# Fitting a nanobody to a bacterial FeoA-like protein

How does a binder hold a surface where greasy side chains lie beside long, positively charged ones? Covering the first kind releases water, which is favorable, while burying the second is costly unless polar partners take that water's place. This is the problem facing a nanobody against a bacterial ferrous iron transporter FeoA-like domain-containing protein.

Target sequence: MPLTFAKPGHTGVIQRILGKDEARRHLESLGFVVGAAVSVVAERGGNLILQIRDSRVALDRATASRILIS

Starting nanobody: QLQLVETGGGLVKPGGSLRLSCVVSGFISGPYLSAWVRQAPGKELEWVSSIQSEDGATYYEDSVKGRFTISTDNAKNTLYLQMSSLKPEDTAVYYCARFVYPDGTTAEEHWGQGTQVTVSS

A model of the two together, with the target as the first chain:
Amino acid sequence: MPLTFAKPGHTGVIQRILGKDEARRHLESLGFVVGAAVSVVAERGGNLILQIRDSRVALDRATASRILIS
Amino acid sequence: QLQLVETGGGLVKPGGSLRLSCVVSGFISGPYLSAWVRQAPGKELEWVSSIQSEDGATYYEDSVKGRFTISTDNAKNTLYLQMSSLKPEDTAVYYCARFVYPDGTTAEEHWGQGTQVTVSS
Repeated sequence: MPLTFAKPGHTGVIQRILGKDEARRHLESLGFVVGAAVSVVAERGGNLILQIRDSRVALDRATASRILIS
Repeated sequence: QLQLVETGGGLVKPGGSLRLSCVVSGFISGPYLSAWVRQAPGKELEWVSSIQSEDGATYYEDSVKGRFTISTDNAKNTLYLQMSSLKPEDTAVYYCARFVYPDGTTAEEHWGQGTQVTVSS
């Protein structure tokens, strides 16, 4: 499931990150890796506020849609 | 510019089967994810299934695993959802969607208009 379909309060496990190696490496540097838990905290102004590990990260919908969760 | 058109919806009894089709026209090059998303009356959109264009990897929401099968026919530029063992809870408008991931750019979302599936005794 693309992360953009998760509702606020939902926690999923990252299954795949789509796109070129550069985009993937950027997301991985922020903590988005296969097997990591991610939670949707809020959606504001076209951005998703995400909890990943002990950090909160804002991603736009296009970037977040690259992350597939279970 | 992509256009997506769903067909194959209808009324079916519990335990029945339907095959949804989504014909895509105006193709855009690049890797993409095709998806089925549904909306039951008074409910929010619920992701159902996806298939990745590059390797054919498939993904299913837990409640449809083993009952629904997503597939493509690239020669016809068509996405399918084979639905079996249908339940009243599967009653919804079913949308097809395509998420296009061009090199070095933001993802694009393209949506169909939906097809009604009604499962009733």

All structures and effects on binding here are computed, so treat them as plausible guesses rather than measurements. Residues are numbered sequentially along each chain, not by an antibody scheme.

At the start, the binder's framework residues V37, W47 and W111 gather around target F5, while its loops CDR1, CDR2 and CDR3 cover the nearby surface. Each trial mutates the incumbent, the best design so far, and is judged against it.

## The loops facing target R16 and R66

Problem 1. Would P102->I in CDR3 make the binder better?

Solution. Probably not; it looks unchanged, and the incumbent stays. The proline only grazes target R66, and isoleucine finds no lasting partner. Elsewhere, binder Q52 gains contact with target L18, while binder T105 loses its backbone hydrogen bond to R66.

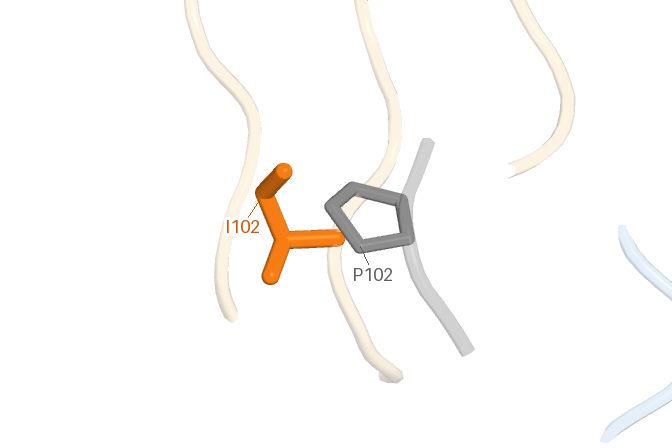
P102->I, with the old side chain gray and the new one orange; target residues, blue in these close-ups, are too distant to appear here. Only one of the repeated predictions is pictured each time, with dashes for its possible hydrogen bonds; the discussion ignores those that don't recur across predictions.

Problem 2. Tighter or looser binding after Y101->T in CDR3?

Solution. Looser, by prediction, so tyrosine stays. It lies against target L18, S65 and R66 and hydrogen-bonds to the S65 backbone. The threonine variant cannot be placed reliably, but so short a side chain presumably fails to span that surface.

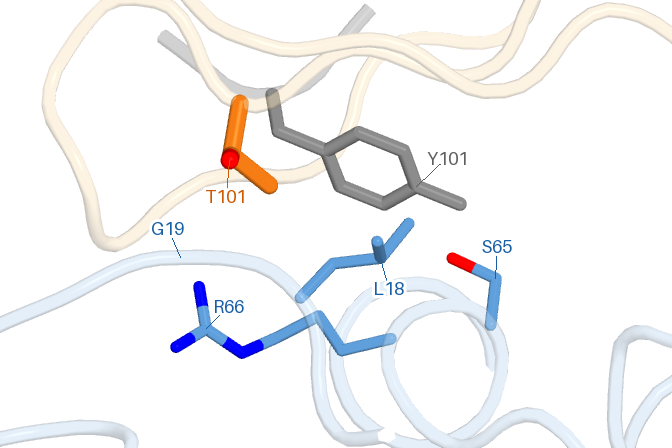
Y101->T beside target L18, S65 and R66.

Problem 3. Would D55->S in CDR2 hurt the binder's grip?

Solution. Yes, it is expected to weaken binding, and is dropped. Aspartate forms a salt bridge with target R16. Serine's placement is uncertain; being neutral and shorter, it probably makes a poor partner for the arginine.

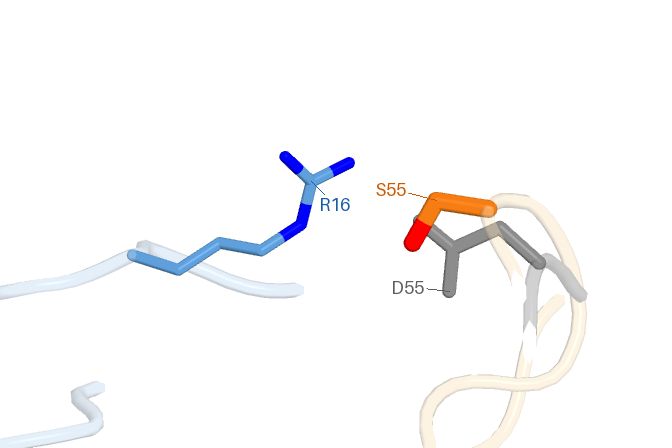
D55->S beside target R16.

Problem 4. Would the binder bind better or worse after Y101->F?

Solution. Neither; predicted binding is similar, and the incumbent stands. Phenylalanine lacks the hydroxyl and loses both the hydrogen bond and the packing with target S65, yet still meets L18 and R66. The ring seems to matter more than its hydroxyl.

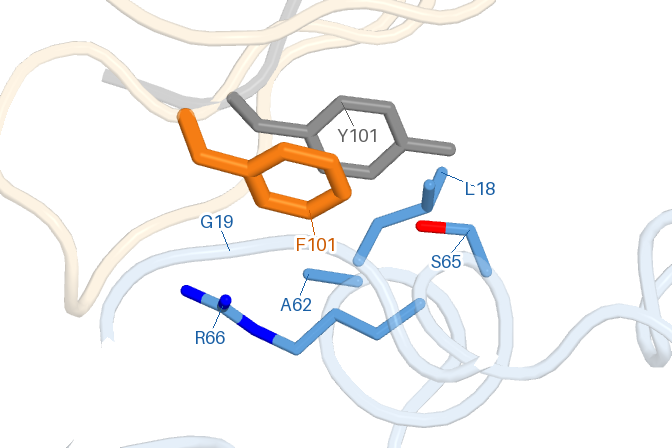
Y101->F beside target L18, S65 and R66.

Problem 5. True or false: G104->D with T105->Q, both in CDR3, makes a weaker binder.

Solution. False; it is predicted to be stronger and becomes the incumbent. Where glycine has no stable contact, aspartate rests against target E22 and A23, hydrogen-bonds to the A23 backbone and uses its own backbone to bond to target R66. Position 105 gives up its backbone bond to R66, but binder D103 and T106 each gain one. The loop appears to resettle around the arginine, though neither mutation can be credited alone.

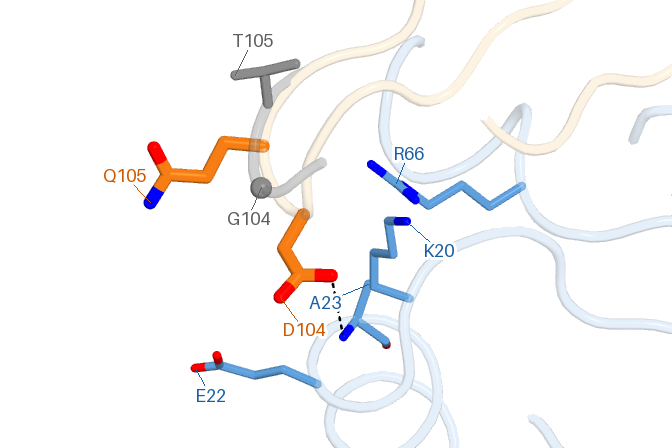
G104->D and T105->Q with target K20, E22, A23 and R66.

## The polar edge of CDR2

Problem 6. Would Y59->E make the binder better?

Solution. Probably not; it looks about the same, so Y59 stays. In the incumbent, this tyrosine hydrogen-bonds to target R16 and leans on target L68. Glutamate bonds to the backbone of target M1 instead, and binder Q52 picks up a bond to R16, which may offset the losses.

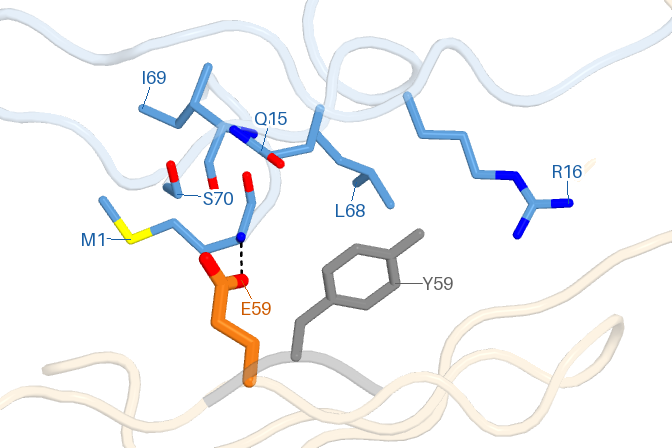
Y59->E among target M1, R16 and L68.

Problem 7. Tighter or looser binding after D55->Q?

Solution. Neither, really, in the prediction, and D55 remains. The salt bridge to target R16 becomes a hydrogen bond, while neighboring binder E54 forms its own salt bridge with that arginine. Set beside the serine result, this suggests that position 55 can lose its charge provided R16 stays well partnered.

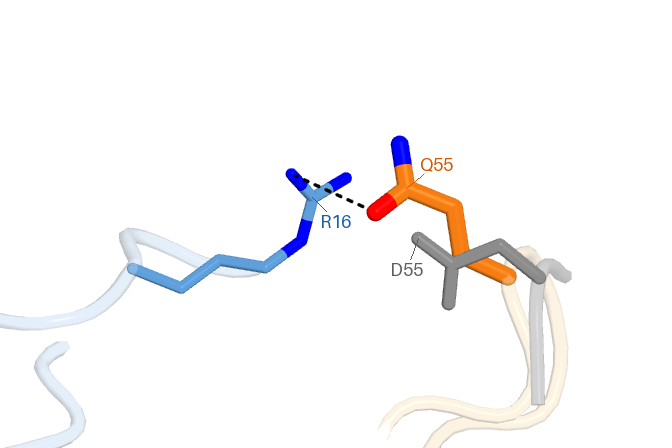
D55->Q beside target R16.

## CDR3 along the target's helices

Problem 8. Would F99->I hurt the binder's grip?

Solution. No, it should improve it greatly, and this variant becomes the incumbent. Phenylalanine touches only target F5, whereas isoleucine also reaches P2 and S65. Among other shifts, binder E109 gains a salt bridge with target R61. The smaller, branched side chain may let the surfaces seat more closely.

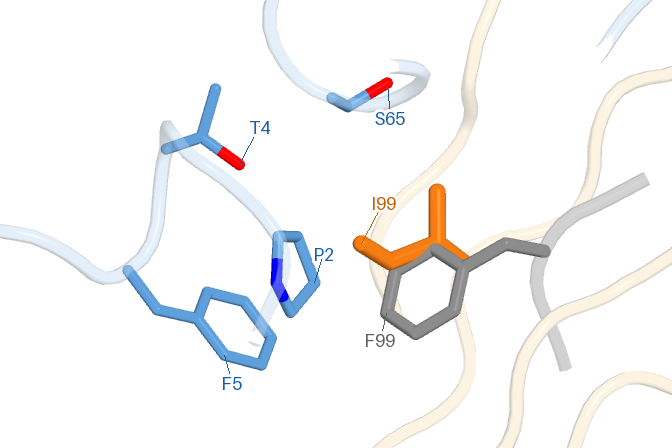
F99->I among target P2, T4, F5 and S65.

Problem 9. Would the binder bind better or worse after Y101->F with D104->S?

Solution. Worse, according to the prediction, so neither is kept. Phenylalanine preserves the ring's packing but loses the bond to the backbone of target S65. D104, which in this incumbent lies against target K20, gives way to a serine whose backbone bonds to target R66. Since Y101->F alone is neutral in trial 4, suspicion falls on D104->S, although that comparison involves a different incumbent.

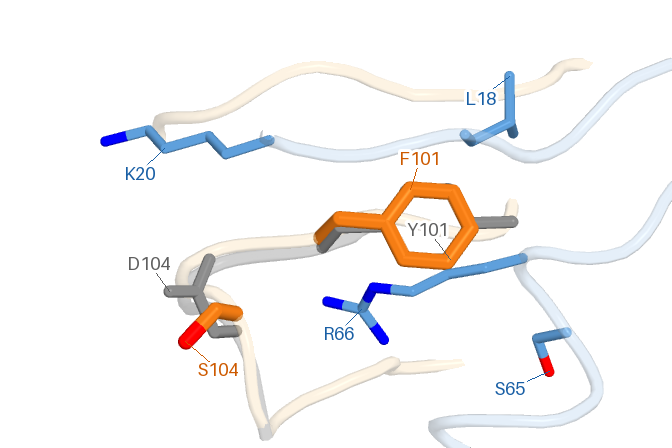
Y101->F and D104->S with target L18, K20, S65 and R66.

Problem 10. True or false: D103->G with A107->L makes a weaker binder.

Solution. True; predicted binding is far weaker, and both are discarded. In the incumbent, the D103 backbone bonds to target R66 and A107 sits against target A62. The variant yields no trustworthy arrangement to inspect. Leucine may crowd the target helix, glycine may slacken the loop, or both.

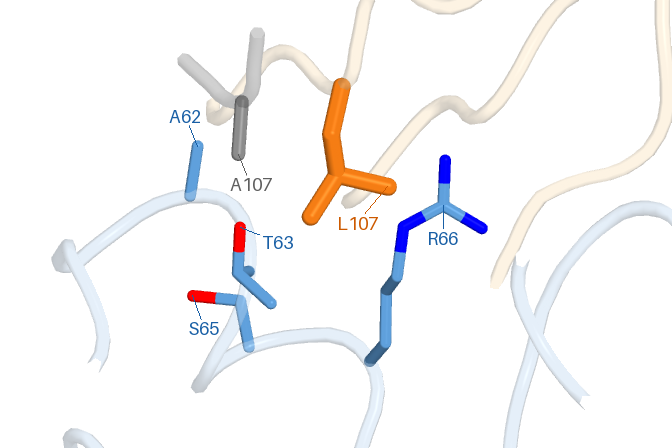
A107->L beside target A62, T63, S65 and R66.

Problem 11. Would T106->S make the binder better?

Solution. Probably not; it looks unchanged, and T106 stays. Either residue hydrogen-bonds to target R66 through its backbone, so threonine's extra methyl group seems to matter little.

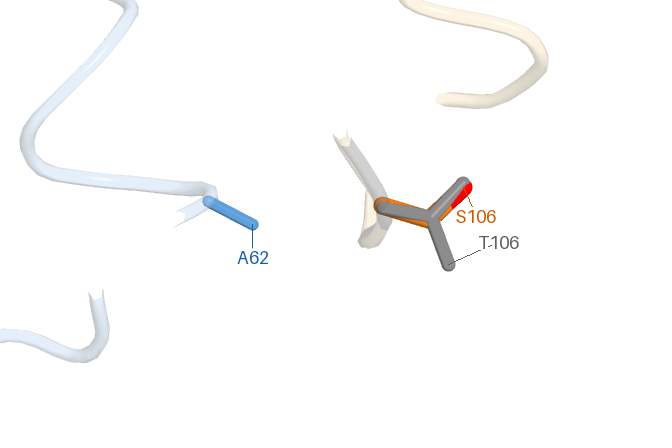
T106->S near target A62.

## Around target L18 and L68

Problem 12. Tighter or looser binding after Q52->V in CDR2?

Solution. Tighter, as modelled, making this the new incumbent. Both residues touch target L18, so the contacts alone do not explain the gain. A compact, nonpolar valine plausibly suits leucine better than a flexible, polar glutamine does.

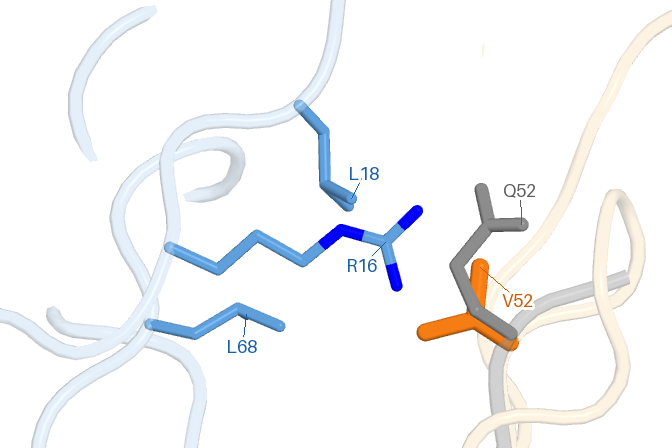
Q52->V beside target R16, L18 and L68.

Problem 13. Would V52->Y hurt the binder's grip?

Solution. No, binding is expected to hold steady, and valine stays. Tyrosine still covers target L18 and extends to R16, but binder L33 in CDR1 loses touch with target L68. The ring may supply a similarly nonpolar face, with no net profit from its size.

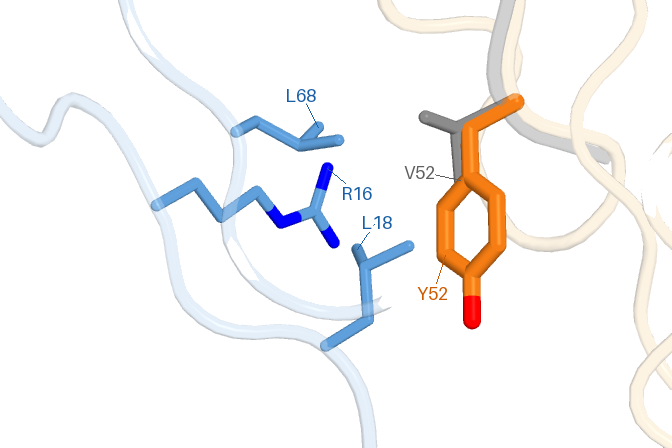
V52->Y beside target R16, L18 and L68.

Problem 14. Would the binder bind better or worse after Y101->W in CDR3?

Solution. Neither; computed binding is similar, leaving the incumbent in place. Tryptophan covers target L18, S65 and R66 and also hydrogen-bonds to S65, though binder V52 parts from L18. A larger aromatic ring apparently does the same job.

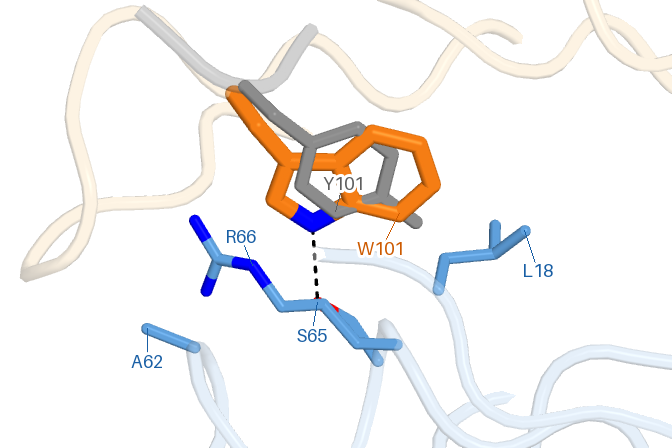
Y101->W beside target L18, S65 and R66.

Problem 15. True or false: S50->I in CDR2 with Y101->L in CDR3 makes a weaker binder.

Solution. True; it is predicted to be much weaker, and neither is kept. Serine merely brushes target P2, while isoleucine presses against P2 and L68. Leucine still meets target L18 and S65 but loses the hydrogen bond and the contact with target R66, although the binder's P102 backbone now bonds to that arginine. Binder L33, W47 and I99 also lose target L68, F5 and S65, respectively. Added bulk at 50 may pry the core apart, or the missing ring may be responsible; this trial cannot separate them.

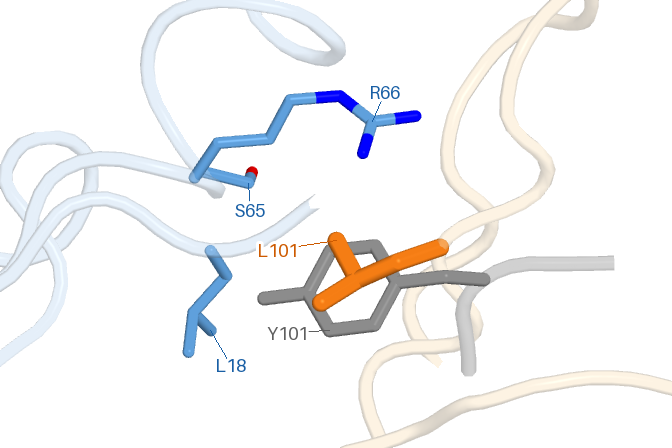
Y101->L beside target L18, S65 and R66.

Problem 16. Would A57->Y in CDR2 make the binder better?

Solution. Probably not; it looks much the same, so alanine stays. Both side chains only skim target R16, suggesting that the added ring has little to hold.

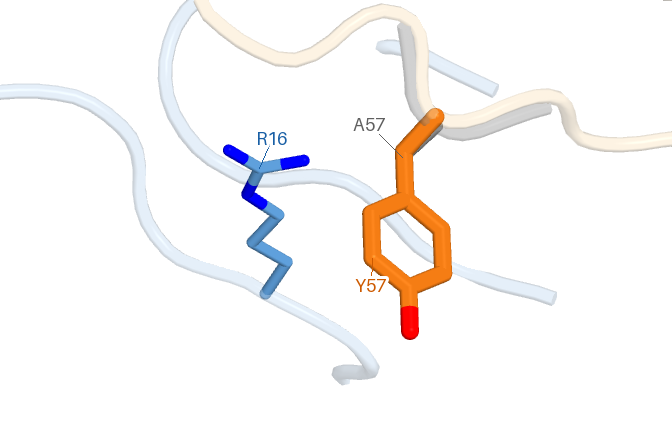
A57->Y near target R16.

## The whole interface

The best design of the series carries Q52->V, F99->I, G104->D and T105->Q, and is predicted to bind far better than the start.

Final sequence: QLQLVETGGGLVKPGGSLRLSCVVSGFISGPYLSAWVRQAPGKELEWVSSIVSEDGATYYEDSVKGRFTISTDNAKNTLYLQMSSLKPEDTAVYYCARIVYPDDQTAEEHWGQGTQVTVSS

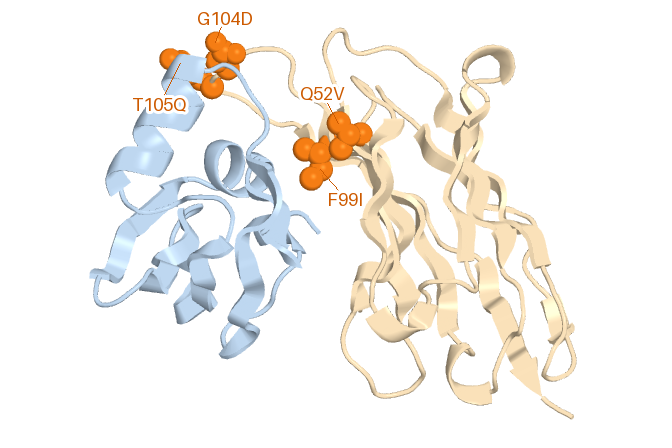
The final complex, with the target pale blue, the binder pale orange and the side chains that differ from the start as orange spheres.

What does this target want? The predictions favor a closely fitted nonpolar core over target P2 and F5, with isoleucine much preferred to phenylalanine at binder position 99. Binder L33, V37, W47 and W111 complete that core, though no trial varies them. Against target L18, they favor a hydrophobic face at position 52, valine or tyrosine, and an aromatic ring at 101, where tyrosine, phenylalanine and tryptophan each serve.

Around the core, the favored design gives the target's arginines polar partners: binder D55 and Y59 for R16, E109 for R61, and the backbones of D103 and T106 for R66. The pairing of D104 with Q105 also suits that loop. The substitutions tried at binder positions 57, 59, 102 and 106 change little.

The predictions argue against serine at 55 and threonine at 101, against Y101->F paired with D104->S, and most strongly against D103->G with A107->L and S50->I with Y101->L. Both of those last pairs enlarge a small residue facing the target, so check for room before adding bulk.